The target is a phage tail protein, or possibly one domain of it.

Target sequence: MAQSTILAAGVTAATSTDIDINNSQTVNVGIFGADGARLPRNVSFLIVMDTPDAPIPIAQIGLMSPVINLSGPGTFRVIRPAYTGAAFGVFLDGHG

Starting nanobody, numbered sequentially along the chain: QVQLVESGGGSVQAGGSLRLSCAASGNISSFNAVGWFRQAPGKEREGVAALIVFGDKTYYADSVKGRFTVSLDNAKNTVYLQMNSLKPEDTALYYCAARSSVLVSPRLRPSKYDYWGQGTQVTVSA

A model of the two together, with the target as the first chain:
Amino acid sequence: MAQSTILAAGVTAATSTDIDINNSQTVNVGIFGADGARLPRNVSFLIVMDTPDAPIPIAQIGLMSPVINLSGPGTFRVIRPAYTGAAFGVFLDGHG
Amino acid sequence: QVQLVESGGGSVQAGGSLRLSCAASGNISSFNAVGWFRQAPGKEREGVAALIVFGDKTYYADSVKGRFTVSLDNAKNTVYLQMNSLKPEDTALYYCAARSSVLVSPRLRPSKYDYWGQGTQVTVSA
């Protein structure tokens, strides 16, 4: 599976579906938008990981870092803040 | 190539219990998730329970919460479904299924699973 959308493009606050990654697996998680569009530099999508207590932020994606590699094990999701500008979603690519 | 074999089905009176087993031919700890699904005559296959192999997280359909428990025995390479307080509505062919790659929710959707067993019949009489 090359790519799948885990958060549809938009500008409203939203949380992606959960991503369950096992020990030997990795994925790329990134933003996507309309051709030529740019996410505002003050907007970041937060990547959180579940813990025994509360989920914790572990990374962010945005204009300067549009794609990151996530390695398991863990359960992750991406949080988009509300913002003004071109609509961006989140894709997931790769697995291990 | 992975093979999954269900066992433990049978007939039981309402209020009874059964334990289903799902034995895997490959290393079950290499899967991301193992799920139990069921299909009653004339109905679509539906998710019953799922276990995320890392961390032993479990998820259940609302209709079975509190009555069914999914668990993993790594040493025996087997996943179990303990079914308690059975009802006639639980009558169905029960399947074990496994997901090898990264799992994006929802976790109880049949289309998320790659490998399937042949099923074991559970019949609950009034």

Every structure and outcome here is a computed prediction, not a laboratory measurement.

## Proline at 105

The first variant changes S to P at position 105, in the binder's CDR3, where serine makes a backbone-to-backbone hydrogen bond with target D18. As a result, predicted affinity decreases sharply, and no reliable binding pose emerges. Proline lacks a backbone NH and restricts the chain's shape, either of which could disrupt that pairing. The starting design remains the running best.

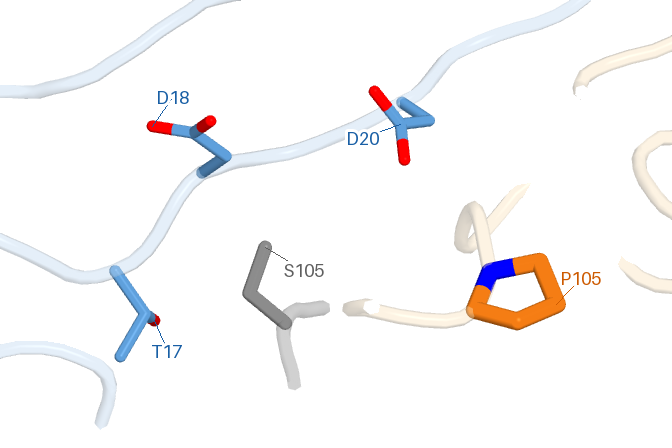
S to P at position 105, overlaid on the earlier pose near target T17, D18 and D20, with the old side chain gray, the new one orange and target residues blue. Throughout, dashed lines are the polar contacts of just the one model drawn; some don't hold up in repeat predictions, and the text doesn't count them.

## Positions 30, 31 and 105

This variant combines S to T at position 30, F to V at position 31 and S to A at position 105. In CDR1, S30 grazes target N22 and F31 hydrogen-bonds to it through the backbone, while S105 pairs with target D18. When these mutations are introduced, predicted binding holds steady, and none is kept.

V31 preserves the bond to N22 and T30 brushes target N22 and Q25, though binder S29 loses its N22 bond. A105 still pairs with D18, packs against it and adds a backbone bond to target T17. Backbone bonds probably tolerate some variety in the side chain.

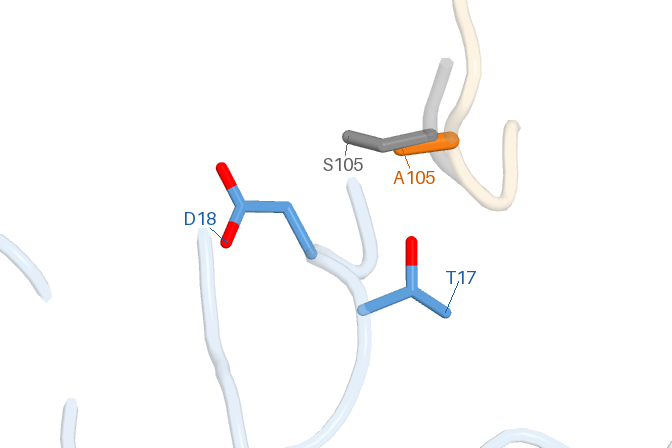
S to A at position 105, with target T17 and D18.

## Proline at 102

Next is V to P at position 102, a CDR3 residue resting against target I21 and V27. The predicted interaction benefits, making this the running best. P102 sits against target Q25 and V27, and binder F54 gains contact with target D20. With no backbone bond to the target to lose here, proline may steady the loop while still offering a nonpolar surface.

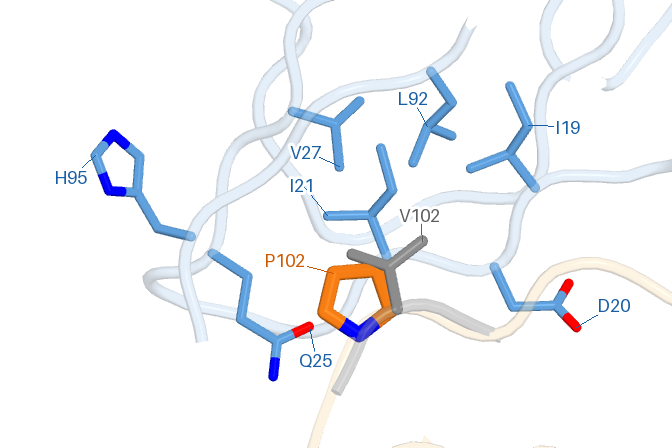
V to P at position 102, with target residues including I21, Q25 and V27.

## Asparagine at 52

In CDR2, the mutation I to N at position 52 replaces a side chain that leans on target D20. Predicted affinity turns out much lower, and the variant is dropped. The model cannot place the binder with confidence, perhaps because a polar amide is a poor substitute for isoleucine's hydrophobic packing.

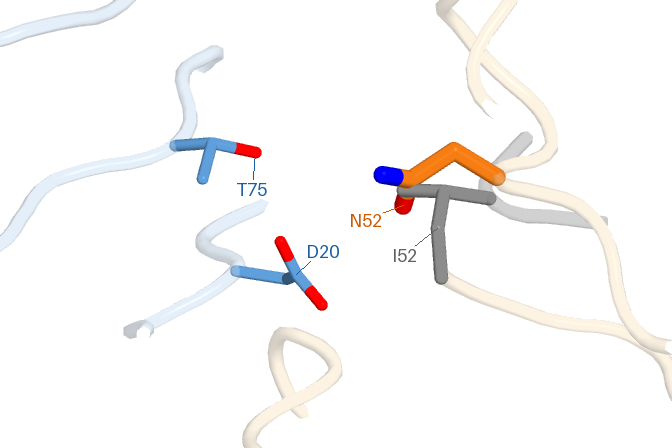
I to N at position 52, overlaid on the earlier pose near target D20 and T75.

## Tryptophan at 52

The same isoleucine beside target D20 now changes from I to W at position 52. Expected affinity decreases steeply, again without a dependable pose, so I52 stays. Since both a polar and a bulky replacement fare badly, the site seems to need a nonpolar side chain of moderate size.

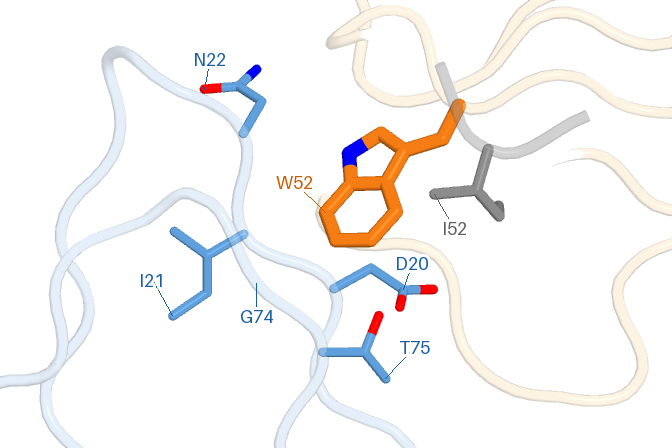
I to W at position 52, with target D20, I21, N22, G74 and T75.

## Valine at 32

Binder N32, in CDR1, hydrogen-bonds to target Q25 and to the backbone of target D20. When N to V at position 32 is introduced, modelled binding improves, and the mutation is carried forward.

V32 gives up those bonds and packs against D20, while binder P102 picks up target I21. A buried polar group must pay for shedding its water, so a compact nonpolar one may be the better bargain here.

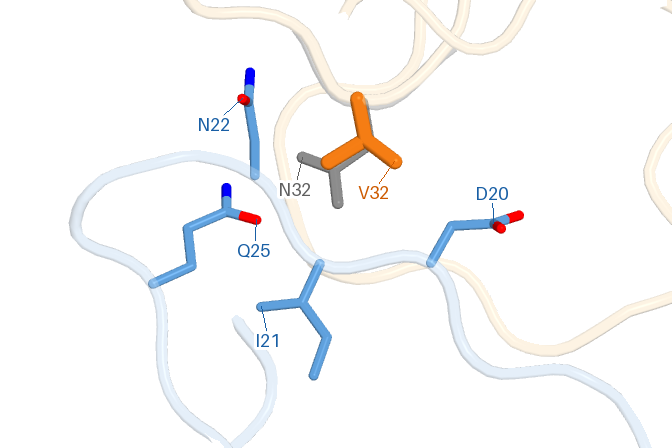
N to V at position 32, with target D20, I21, N22 and Q25.

## Threonine at 54

The mutation F to T at position 54 removes a CDR2 ring that spans target D20, I21, N22, P73 and G74. The predicted interaction is essentially unaffected, and F54 stays. T54 reaches only N22 and P73, but binder S30 gains a backbone bond to N22, which may offset the lost packing.

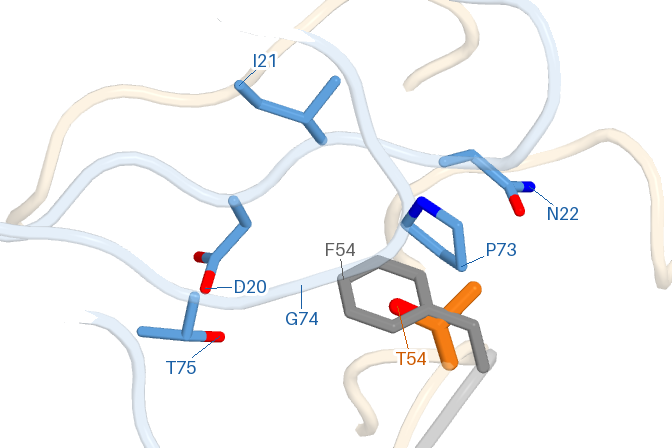
F to T at position 54, with target D20, I21, N22, P73, G74 and T75.

## Threonine at 53

Next door, V to T at position 53 alters a residue with no consistent target contact. Computed affinity turns out about the same, and the mutation is set aside. T53 only skims target N22, so this swap between similarly sized side chains probably has little to act on.

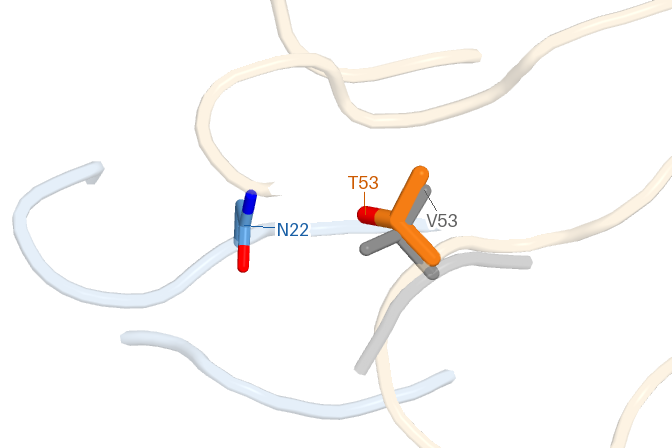
V to T at position 53, with target N22.

## Tyrosine at 54

F to Y at position 54 adds a hydroxyl to the ring lying across target D20 to N22, P73 and G74. Predicted affinity holds, leaving the running best as it is. Y54 keeps only P73 and G74, and binder P102 loses a contact with target H95. In this background, the ring's full reach appears dispensable.

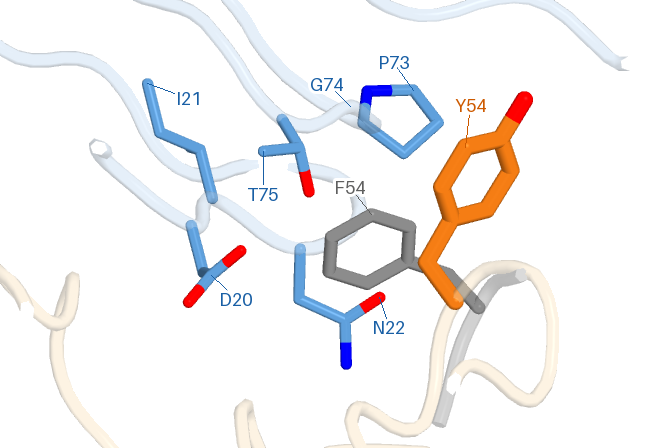
F to Y at position 54, with target D20, I21, N22, P73, G74 and T75.

## Glycine at 101

Binder S101, in CDR3, lightly touches target Q25 and G96. When S to G at position 101 is introduced, predicted binding holds steady, and the serine is retained. G101 still grazes Q25, though neighboring P102 slips off target I21 and H95. The serine side chain seems to contribute little.

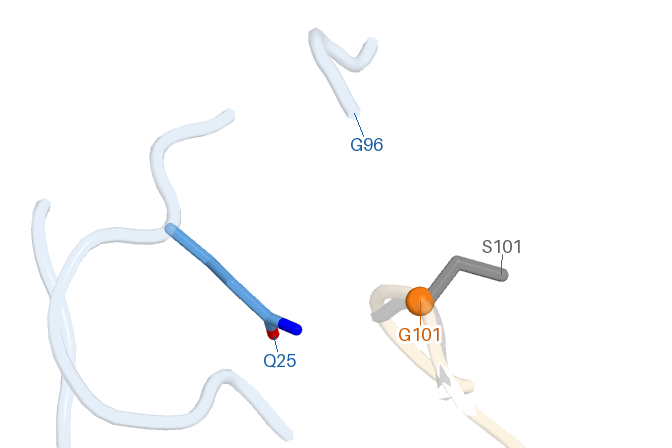
S to G at position 101, with target Q25 and G96.

## Positions 32, 100 and 103

This variant combines V to N at position 32, S to K at position 100 and L to I at position 103. V32 packs against target D20, while in CDR3 the backbone of S100 bonds to target Q25 and that of L103 pairs with the D20 backbone. The predicted interaction suffers badly, and all are discarded.

No trustworthy pose remains. Earlier designs docked with N32, which casts suspicion on the long, charged lysine or the beta-branched isoleucine, but their effects cannot be separated.

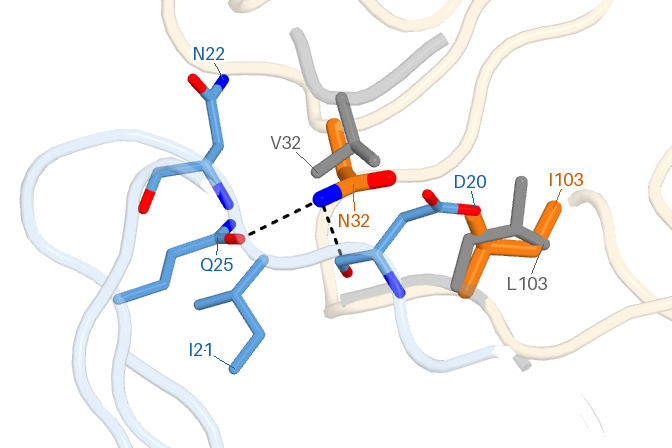
V to N at position 32 and L to I at position 103, with target D20, I21, N22 and Q25.

## Leucine at 101

S to L at position 101 enlarges the residue that brushes target Q25 and G96. Expected affinity turns out unchanged, so the variant is not adopted. L101 does pack against G96, but with glycine and leucine both neutral, this position probably lies at the interface's margin.

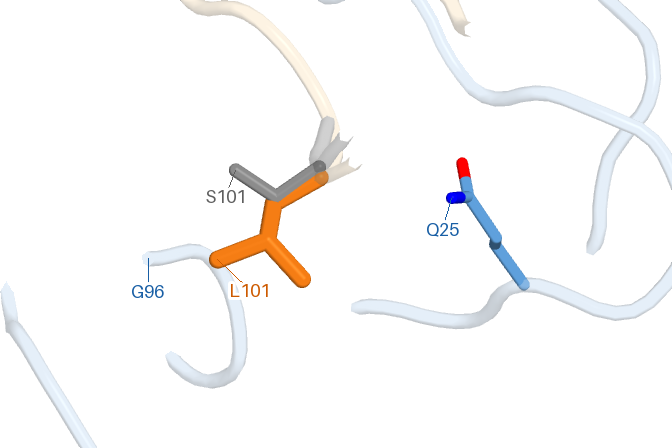
S to L at position 101, with target Q25 and G96.

## Phenylalanine at 103

L to F at position 103 changes the residue whose backbone pairs with target D20. As a result, predicted affinity decreases sharply, and L103 stays. The backbone bond survives, and the only contact lost is between binder K57 and target D50, so the contacts do not explain a drop this large. The ring might fit poorly within the binder's own loop.

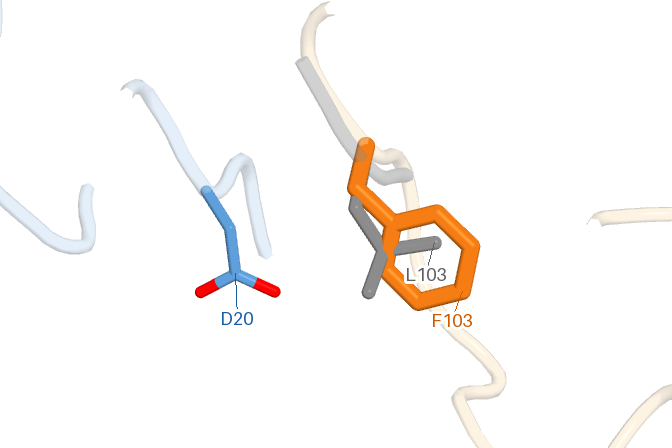
L to F at position 103, with target D20.

## Arginine at 32

V to R at position 32 puts a positive charge where valine packs against target D20. With it in the running best, modelled binding declines severely, and V32 is kept. The model finds no convincing pose. Although an aspartate is nearby, arginine is probably too long for a spot that accommodates valine or asparagine.

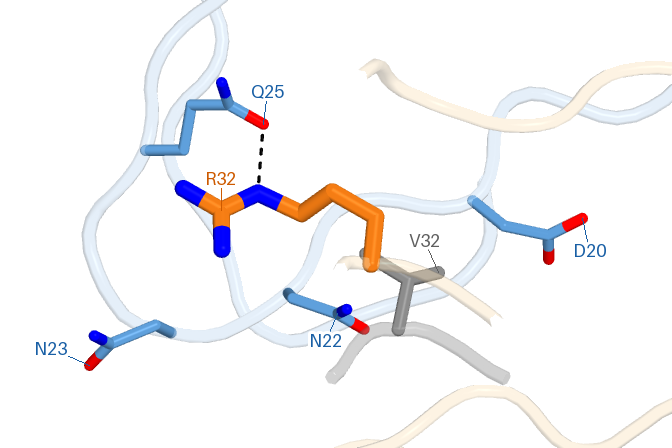
V to R at position 32, with target D20, N22, N23 and Q25.

## Positions 32, 102 and 104

Here V to T at position 32 joins P to L at position 102 and V to Q at position 104. V32 rests on target D20, P102 on target I21, Q25, V27 and H95, and V104, also in CDR3, on target I6. The predicted interaction suffers, and the set is dropped.

T32 stays on D20, L102 meets target V27 and L92, and Q104 trades I6 for L92 and a hydrogen bond to target S4. Losing proline's rigidity or making nonpolar sites more polar could be responsible, but no mutation can be singled out.

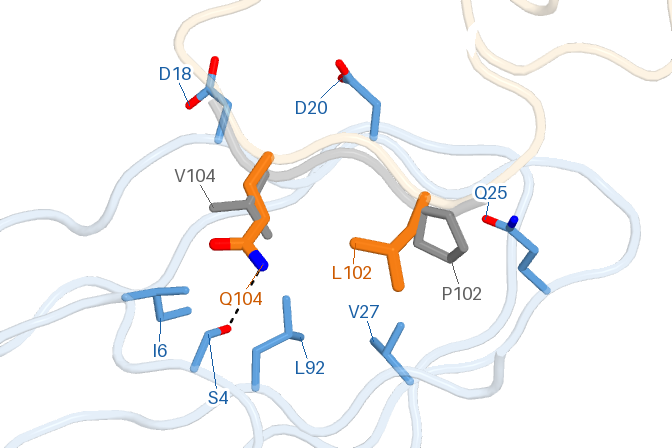
P to L at position 102 and V to Q at position 104, with target residues including S4, I6, V27 and L92.

## Lysine at 104

V to K at position 104 replaces the valine against target I6. Predicted affinity turns out far lower, with no credible pose, and the variant is rejected. A charged group is probably costly to bury against this hydrophobic patch.

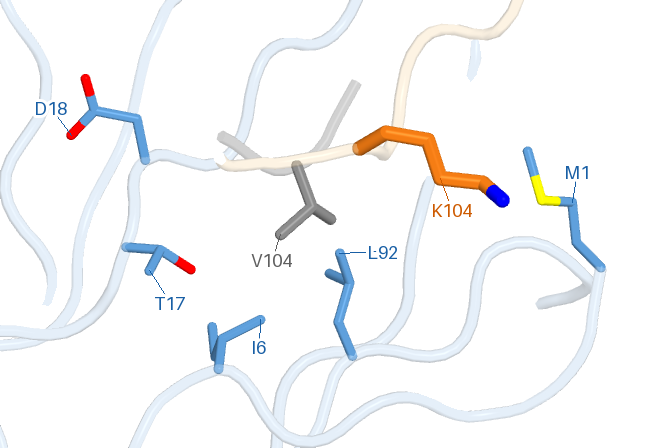
V to K at position 104, with target M1, I6, T17, D18 and L92.

## Positions 29, 53 and 104

This variant brings S to T at position 29, V to T at position 53 and V to L at position 104. In CDR1, the S29 backbone bonds to target N22; V53 has no lasting contact, and V104 touches target I6. As a result, predicted affinity increases, and all three enter the running best.

T29 keeps the N22 bond, T53 grazes N22, and L104 reaches target I6, I19 and H95. Binder S30 gains a backbone bond to N22 and binder S105 packs against target D18, while binder I52 leaves target D20. Fuller hydrophobic packing at 104 is a plausible cause, especially as T53 alone was neutral, but leucine is never tested by itself.

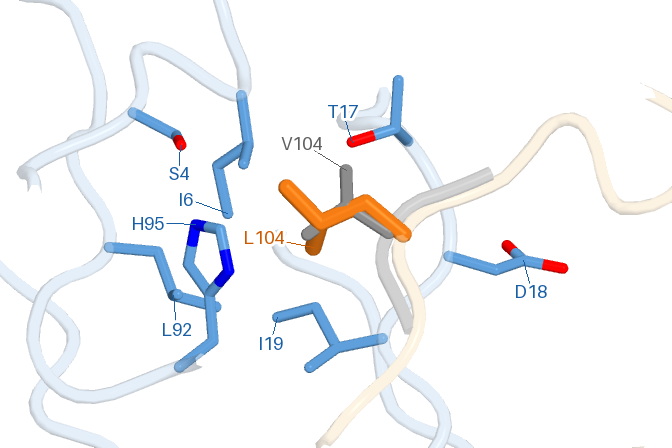
V to L at position 104, with target residues including I6, I19 and H95.

## Tyrosine at 54 in a new background

F to Y at position 54 returns, with phenylalanine still covering target D20 to N22, P73 and G74. When it is introduced into the updated running best, predicted binding declines, so F54 remains.

Y54 again holds only P73 and G74. Binder I52 regains D20, and binder S101 loses target G96. The contacts do not clearly explain why a once-neutral mutation now costs something, but its effect appears to depend on the rest of the binder.

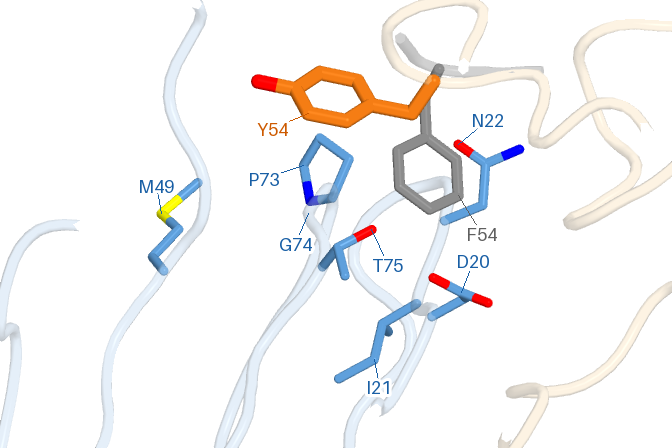
F to Y at position 54, with target residues including D20, I21, N22, P73 and G74.

## Asparagine at 55

G to N at position 55 adds a side chain to a CDR2 residue with no stable target contact. The predicted interaction benefits, and the mutation is kept.

N55 only brushes target T75, so the gain may be indirect. Binder V32 picks up target N22 as binder F54 releases it. Binder K57 loses contact with target D50 but also no longer sits near target R77, possibly easing repulsion between positive charges.

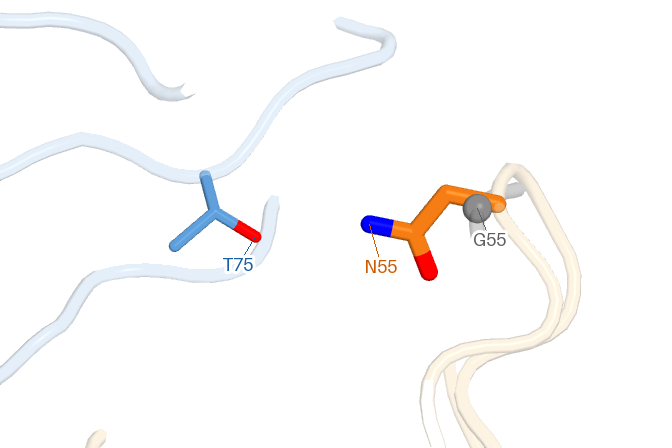
G to N at position 55, with target T75.

## What this target wants

That last variant is the best overall, with a confidently modelled interface and far stronger predicted binding than the start. It carries T29, V32, T53, N55, P102 and L104.

Final sequence: QVQLVESGGGSVQAGGSLRLSCAASGNITSFVAVGWFRQAPGKEREGVAALITFNDKTYYADSVKGRFTVSLDNAKNTVYLQMNSLKPEDTALYYCAARSSPLLSPRLRPSKYDYWGQGTQVTVSA

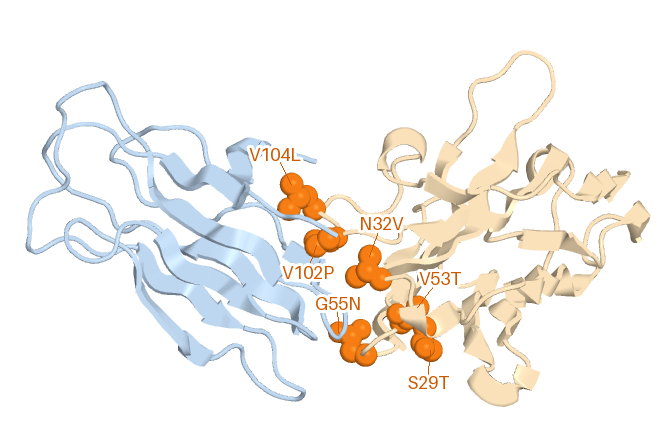
The final complex, with the target pale blue, the binder pale orange and side chains that differ from the start as orange spheres.

The predictions favor a binder that grips the target from D18 to Q25 largely through backbone hydrogen bonds. Binder residues 29 to 31 bond to target N22, S100 to target Q25, L103 to target D20 and S105 to target D18. Binder R107, never varied, adds salt bridges to both aspartates.

Around those bonds, the predictions favor modestly sized nonpolar side chains on the binder: valine at 32 against target D20 and N22, proline at 102 against target Q25 and V27, and probably leucine at 104 against target I6 and I19. Phenylalanine is the safest choice at 54, over target I21, P73 and G74, and asparagine is preferred to glycine at 55. Isoleucine at 52 and leucine at 103 are best preserved, while 53 and 101 tolerate the changes tried.

They disfavor proline at binder position 105, long charged residues at 32 or 104, asparagine or tryptophan at 52, and phenylalanine at 103.